# Designing a minibinder against a DUF982 protein

The binder covers a largely helical face of a DUF982 domain-containing protein from Mesorhizobium, along with the target's nearby N-terminus. It is a helical minibinder of 93 residues. Every structure and binding effect described here is inferred by computation, not observed in an experiment.

Target sequence: MSLLWFSPNVPVRTEVGHRYNCNNVQGAITELLKWSKRGRNSQIAADLCLDALDHKVRPEVLRDAFREAAAEQGVLHAMAPACCAA

Starting binder: MSLLERYYNAFTEFIKEVLSPGEAKRILEEAEELFKSVKSLAEALGISEEKAVILLFAALRNILYYEVFEVKSEEEREEIEKKLDEIKERVLN

Here is the predicted structure of the unmutated complex.
């Protein structure tokens, strides 16, 4: 199973406090599984992970849901693409 | 024994066979947490055991990529990846 890459990455804080710039579906699954909160966004992300692994959706669709689940968990690093020019 | 447990046990045996005791211990500690987490998530979301195996395989593949494969030769990495695919396919039939 090849890694399913996506861009831009999603920067998250790991359990040990390190910054992880998540850039693939399998990496997103690894982090998602470790999180304790099972909110709506984590449920959506889990479903899309399975769809992405089955090639039913592009990795970027999962990436967007994963970012929302990370925010829900409180581990999203604040470097999302800016909505305004620098 | 559930399909997810069969896969987890097979992964565990393989890792002990191909990694040093120190590497194996670290990987298997993370794998145990991931196994428990996949089981909990699959129960909460009603995910089939086959899909749960796929999620666990994907997560374990990722931790090996970053924690082991970066210090292994490309040849060693490819051999381990082939064996991991074979184990998953054997369990899922």
């Amino acid at each position: 199973m090849s890694l399913l890459w996506f861009s831009p990455n999603v920067p998250v804080r790991t359990e040990v406090g390190h910054r992880y710039n998540c850039n693939n579906v399998q990496g997103a699954i690894t982090e998602l599984l470790k999180w304790s909160k099972r909110g709506r966004n984590s449920q959506i992300a889990a479903d899309l992970c399975l769809d992405a692994l089955d090639h039913k959706v592009r990795p970027e669709v999962l990436r967007d849901a994963f970012r929302e689940a990370a925010a829900e968990q409180g581990v999203l690093h604040a470097m999302a693409p800016a909505c305004c020019a620098a | 024994m559930s399909l997810l447990e069969r896969y987890y046990n097979a992964f565990t045996e393989f890792i002990k066979e191909v990694l040093s005791p120190g590497e194996a211990k670290r990987i298997l500690e993370e794998a145990e947490e991931l196994f428990k987490s996949v089981k909990s998530l699959a129960e909460a979301l009603g995910i089939s055991e086959e899909k749960a195996v796929i999620l666990l395989f994907a997560a374990l593949r990722n931790i090996l990529y970053y924690e082991v494969f970066e210090v292994k030769s490309e040849e060693e990495r490819e051999e381990i990846e082939k064996k991991l695919d074979e184990i998953k396919e054997r369990v899922l039939n």

Each candidate is made from the best design so far and compared with it. All substitutions are in the binder.

## The binder's second helix and its neighbours

Does L45M strengthen, weaken or preserve binding?

Prediction: It roughly preserves it, and is not kept. In the second helix, leucine rests against target Q43. The longer methionine also reaches target A46, but binder R61 loses touch with target L3.

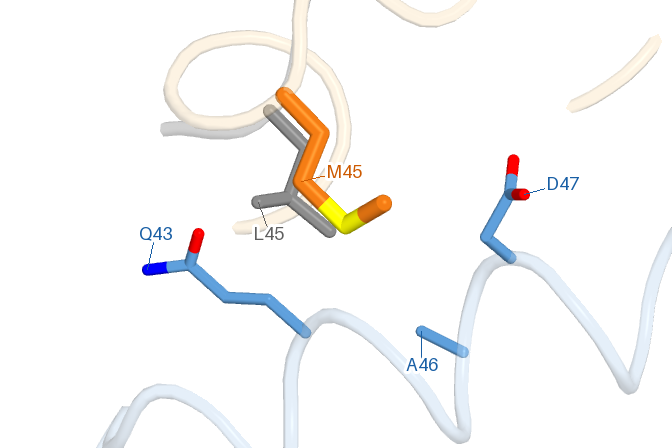
L45M near target Q43, A46 and D47, with the old side chain gray, the new one orange and target residues blue. These views use one predicted model apiece and draw its polar contacts as dashes; the text follows the consensus of the predictions, so the two can differ.

Is a candidate with I47L, A58I and Y66I at least as good as the best design so far?

Prediction: No, it falls short. Loop position 47 still meets target L50, and third-helix position 58 still meets target Q26 and L53. Isoleucine at 66 cannot make tyrosine's hydrogen bond to target N23, and the binder's F57 and A59 lose their contacts. No single substitution can be blamed.

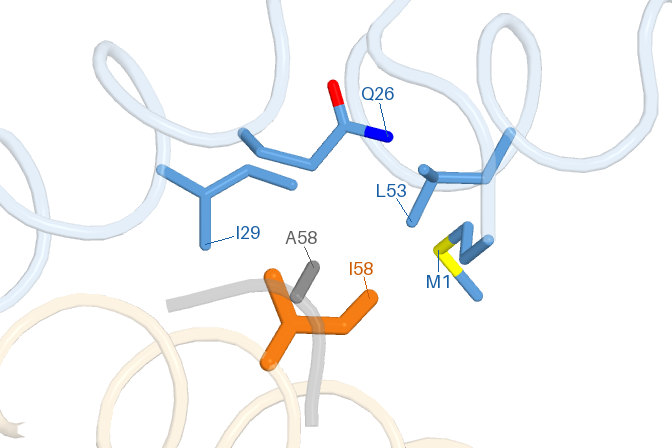
A58I with target M1, Q26, I29 and L53.

What are L34V, L41M and Y65E likely to do to binding?

Prediction: Likely very little, so none is kept. The shorter V34 only grazes target L33, while M41 gains target L32 and L33, keeps R38 and gives up A46. E65 meets target L3 as tyrosine does. Binder A58 and A59 lose contacts, so gains and losses may cancel.

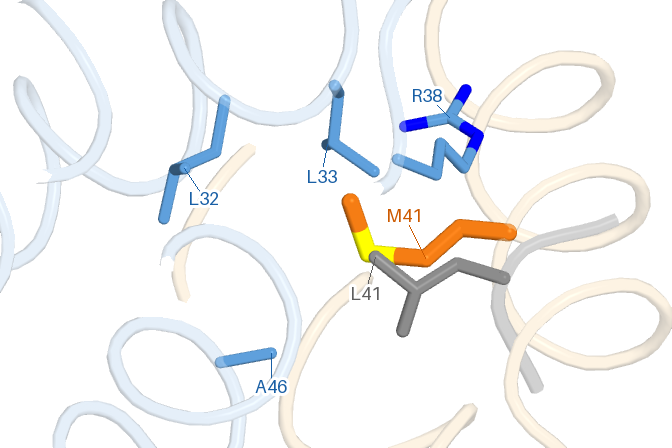
L41M with target L32, L33, R38 and A46.

## The third and fourth helices

True or false: K51Q would boost affinity.

Prediction: True, expected affinity goes up, and K51Q is carried forward. Both side chains lie against target L50, which binder I54 now touches too. A neutral amide may sit more comfortably than a positive charge beside this hydrophobic residue.

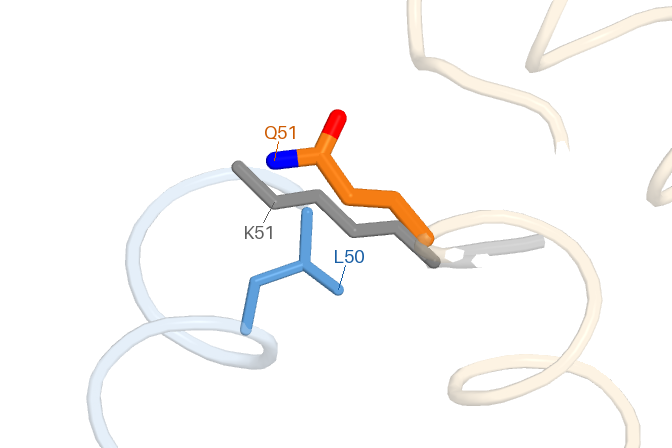
K51Q beside target L50.

Would K88E strengthen, weaken or preserve binding?

Prediction: It about preserves it, and the best design so far stands. Neither lysine nor glutamate makes lasting contact with the target from this fourth-helix position. Binder F57 loses target M1, with no clear effect.

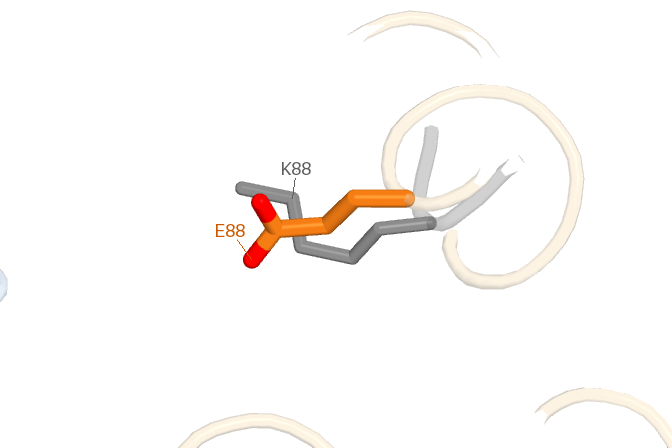
K88E, with no target residue close enough to draw.

Does A59Y match or beat the best design so far?

Prediction: No, it falls far short. Alanine sits against target T30 and hydrogen-bonds to it through its own backbone. With tyrosine, no reliable bound arrangement emerges, probably because the ring cannot fit where the helices approach so closely.

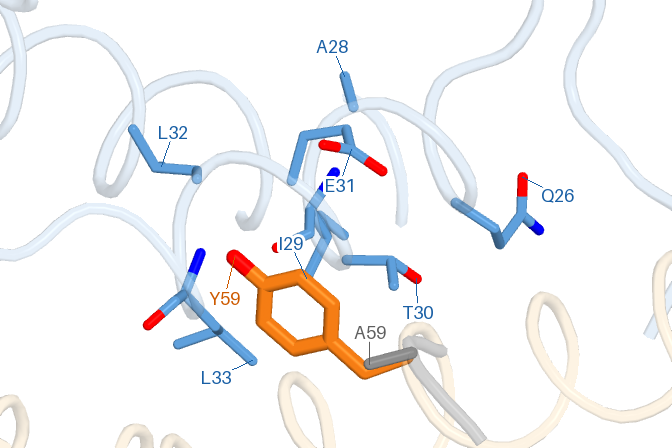
A59Y laid onto the earlier design's pose, with target Q26 and A28 through L33.

How are S37I, Q51H and L55F likely to affect binding?

Prediction: They likely diminish it greatly. I37 still touches target L33 but lacks serine's hydrogen bond to that residue's backbone. H51 stays against target L50, and F55 adds target A46 to leucine's I29 and L50. Binder E33 also comes near the like-charged target E15. The lost bond, crowding or repulsion could each contribute.

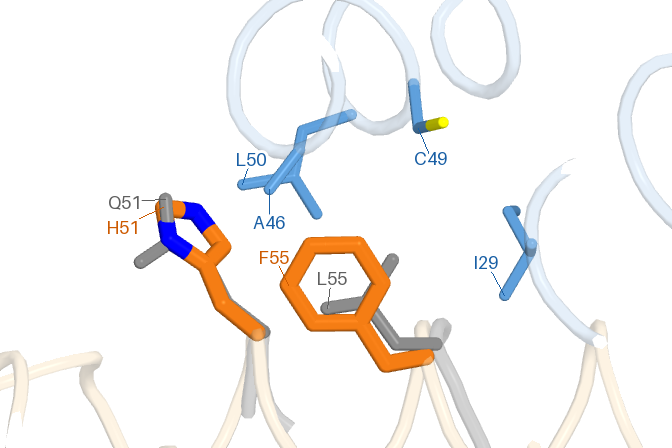
L55F and Q51H with target I29, A46, C49 and L50.

True or false: N62K would raise affinity.

Prediction: False; computed affinity drops sharply. Asparagine lies against target Q26 and G27 and hydrogen-bonds to T30. Lysine touches the same residues without that bond. Binder F57 and A59 lose contacts, and the salt bridge from binder E30 to target K34 breaks. This site seems to need a compact hydrogen-bonding group.

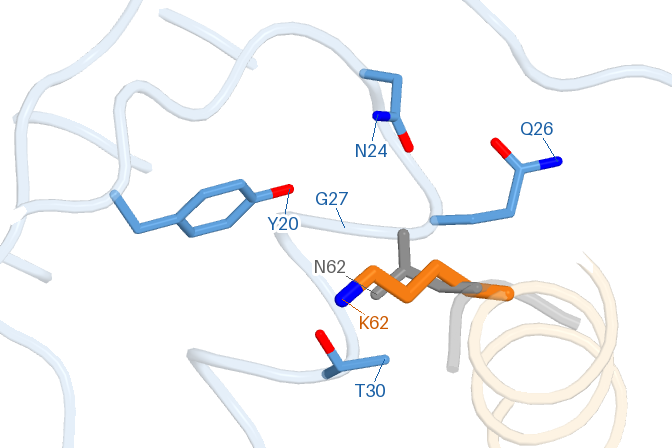
N62K with target Y20, N24, Q26, G27 and T30.

## The edges of the target's helical face

What is the best estimate for L41E: stronger, weaker or unchanged binding?

Prediction: Weaker, by this estimate. Leucine touches target L33 and R38. Glutamate forms a salt bridge with R38 but lets go of L33. The charge pair apparently does not make up for the nonpolar cover that leucine or methionine provides.

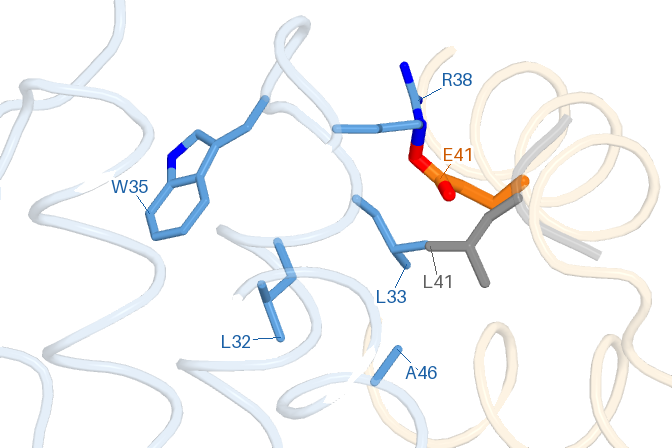
L41E with target L32, L33, W35, R38 and A46.

The bar is the best design so far. Do L45Q, A58G and R61Y together clear it?

Prediction: Yes, they surpass it, and all are carried forward. Q45 adds a hydrogen bond to the backbone of target Q43. G58 gives up target L53 and only brushes Q26. Y61 keeps arginine's hydrogen bond to the backbone of target M1 while also lying along M1, S2 and L3. That broader contact is a plausible source of the gain, though this candidate cannot separate the substitutions.

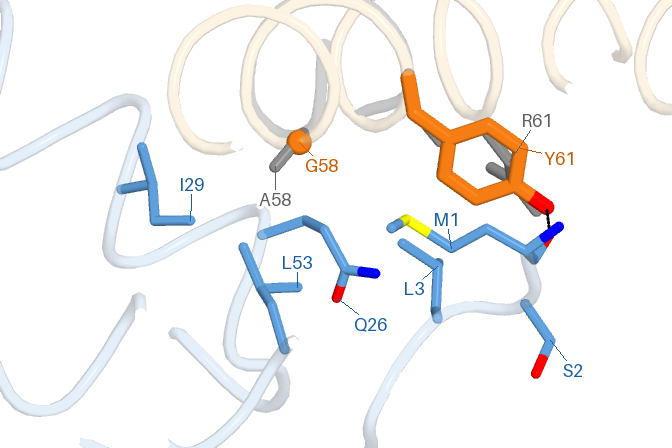
R61Y and A58G with target M1, S2, L3, Q26, I29 and L53.

What are I54K and K88E likely to do to binding?

Prediction: Likely enhance it, and both are kept. Binder position 54 trades nonpolar contact with target L50 and L53 for a salt bridge with target D54, while binder E30 loses its bridge to target K34. E88 remains away from the target. Since K88E alone changes little, the lysine is the probable cause.

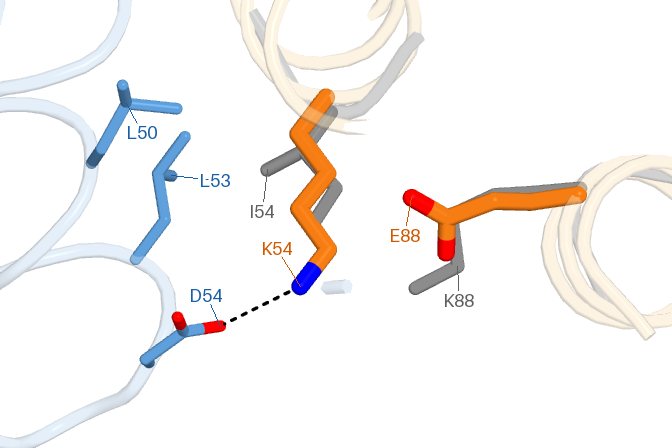
I54K and K88E, with target L50, L53 and D54.

## The target's N-terminus and the patch around L50

True or false: Q51V with Y61N would boost affinity.

Prediction: False; modelled affinity falls a long way. V51 still meets target L50, but N61 loses tyrosine's hydrogen bond and only skims target M1, L3 and Q26. Binder Y66 swaps contact with target L3 for a hydrogen bond to N23. A looser hold on the N-terminus may explain the fall, though valine could share the blame.

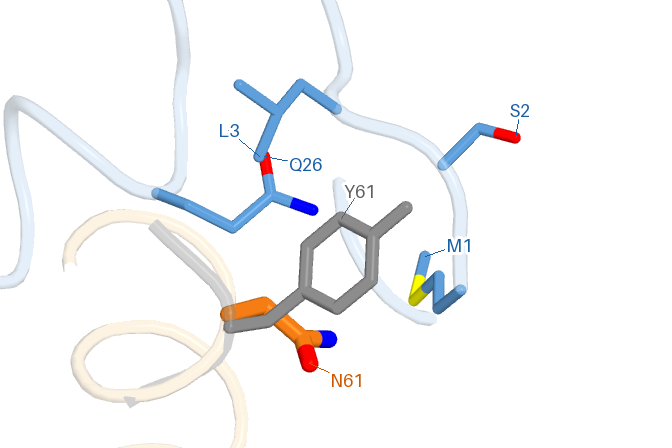
Y61N with target M1, S2, L3 and Q26.

Do Q51I and Y65F strengthen, weaken or preserve binding?

Prediction: They weaken it considerably. I51 keeps target L50, F65 keeps target L3 and W5, and binder Y66 again moves from target L3 to N23. These contacts do not explain so large a loss, and neither substitution is tested alone.

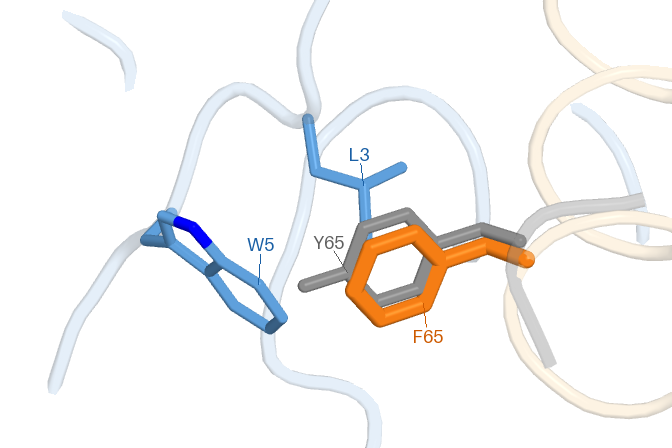
Y65F with target L3 and W5.

Is the K54W candidate at least the equal of the best design so far?

Prediction: No, it falls short. Tryptophan gives up the salt bridge to target D54 and makes only glancing contact with target L50 and L53. Charge pairing appears to be worth more here than hydrophobic bulk.

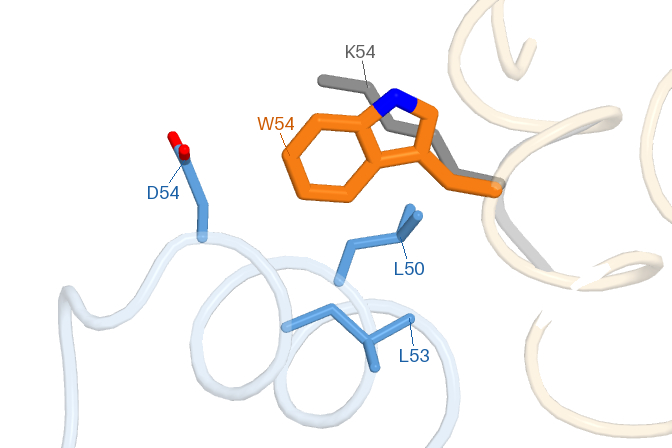
K54W with target L50, L53 and D54.

What effect are K54P and L55F likely to have on binding?

Prediction: Likely a steep decline. Proline touches target L50 but cannot pair with target D54, and it tends to distort a helix. F55 again reaches target A46. The binder's L41 and Q45 gain contacts while its Q51, A59 and D85 lose theirs, suggesting a shifted fit to which either substitution could contribute.

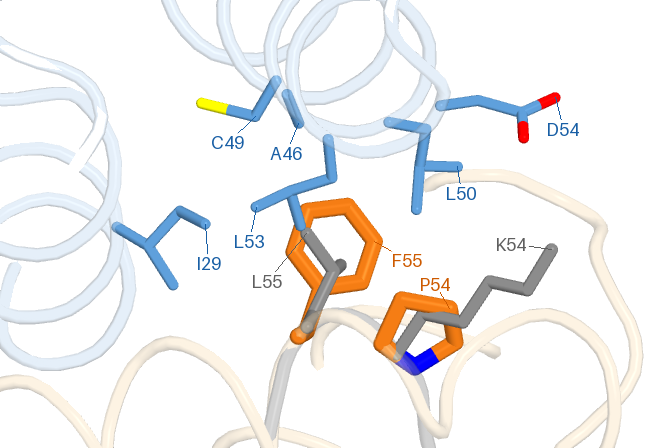
L55F and K54P with target I29, A46, C49, L50, L53 and D54.

True or false: Y61A would improve affinity.

Prediction: False; expected affinity is far lower. Alanine retains contact with target M1 but loses the backbone hydrogen bond and the reach to S2 and L3. Binder Y66 also leaves L3, and new contacts from binder E81 and D85 to M1 do not compensate. Made alone, this substitution supports an anchoring role for tyrosine.

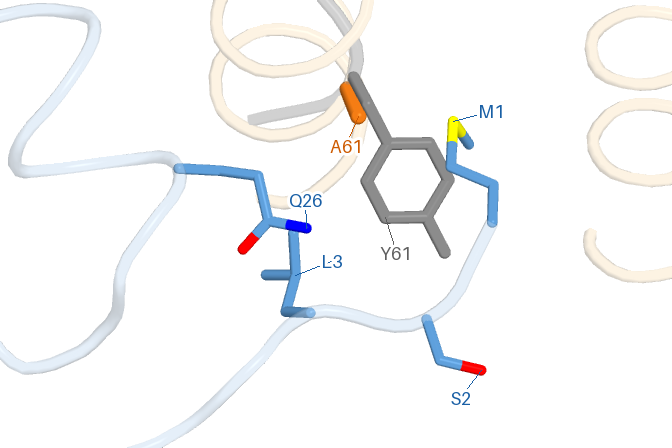
Y61A with target M1, S2, L3 and Q26.

Does F57L leave binding stronger, weaker or the same?

Prediction: Weaker, and phenylalanine stays. Both side chains touch target M1, so the contacts do not explain the difference. The aromatic ring may fit methionine better or help support the binder's fold.

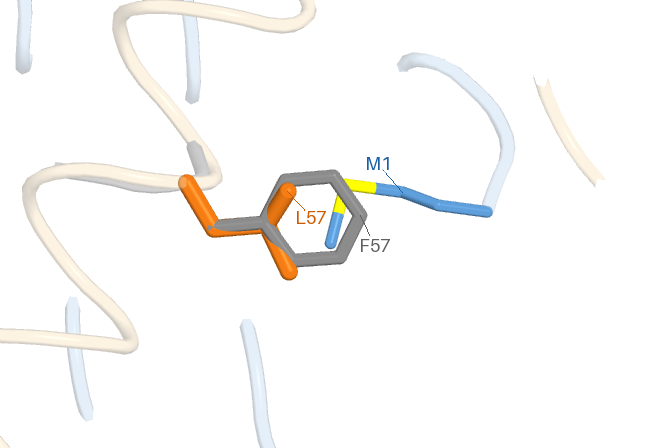
F57L beside target M1.

## The whole interface

The best design overall carries L45Q, K51Q, I54K, A58G, R61Y and K88E. It is predicted to bind far better than the starting design, with a confidently modelled interface.

Final binder: MSLLERYYNAFTEFIKEVLSPGEAKRILEEAEELFKSVKSLAEAQGISEEQAVKLLFGALYNILYYEVFEVKSEEEREEIEKKLDEIEERVLN

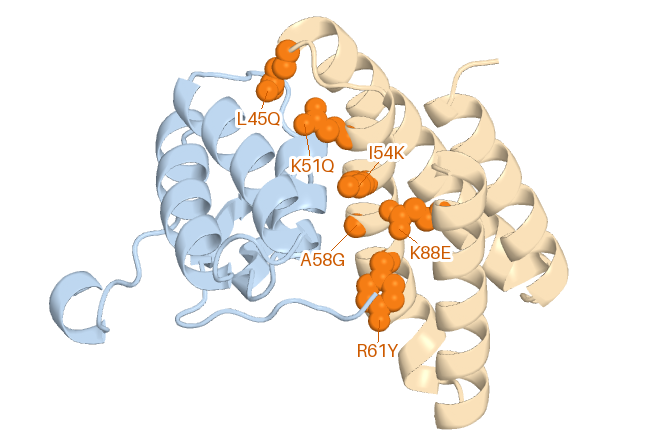
The final complex, with the target pale blue, the binder pale orange and side chains that differ from the start as orange spheres.

## What this target wants from a binder

At the target's N-terminus, the predictions favor a large side chain at binder position 61 that can hydrogen-bond to the M1 backbone, with tyrosine in the best design. Phenylalanine is preferred to leucine at 57. Binder Y65, Y66 and D85 complete the contacts around target M1, L3 and W5.

Against target T30, they favor a small residue at binder 59 and the hydrogen-bonding asparagine at 62. Near target L50, they favor neutral, polar glutamine at binder 51 and a lysine at 54 that pairs with target D54. Binder L55 covers target I29 and L50, while the second helix meets target L33 through L34, S37 and V38, with a nonpolar side chain preferred at 41.

The predictions argue against bulk at binder 59, lysine at 62, small residues at 61, glutamate at 41 and tryptophan at 54. Proline at 54, phenylalanine at 55, and histidine, valine or isoleucine at 51 also warrant caution, though they fare poorly only in combinations and are never tested alone.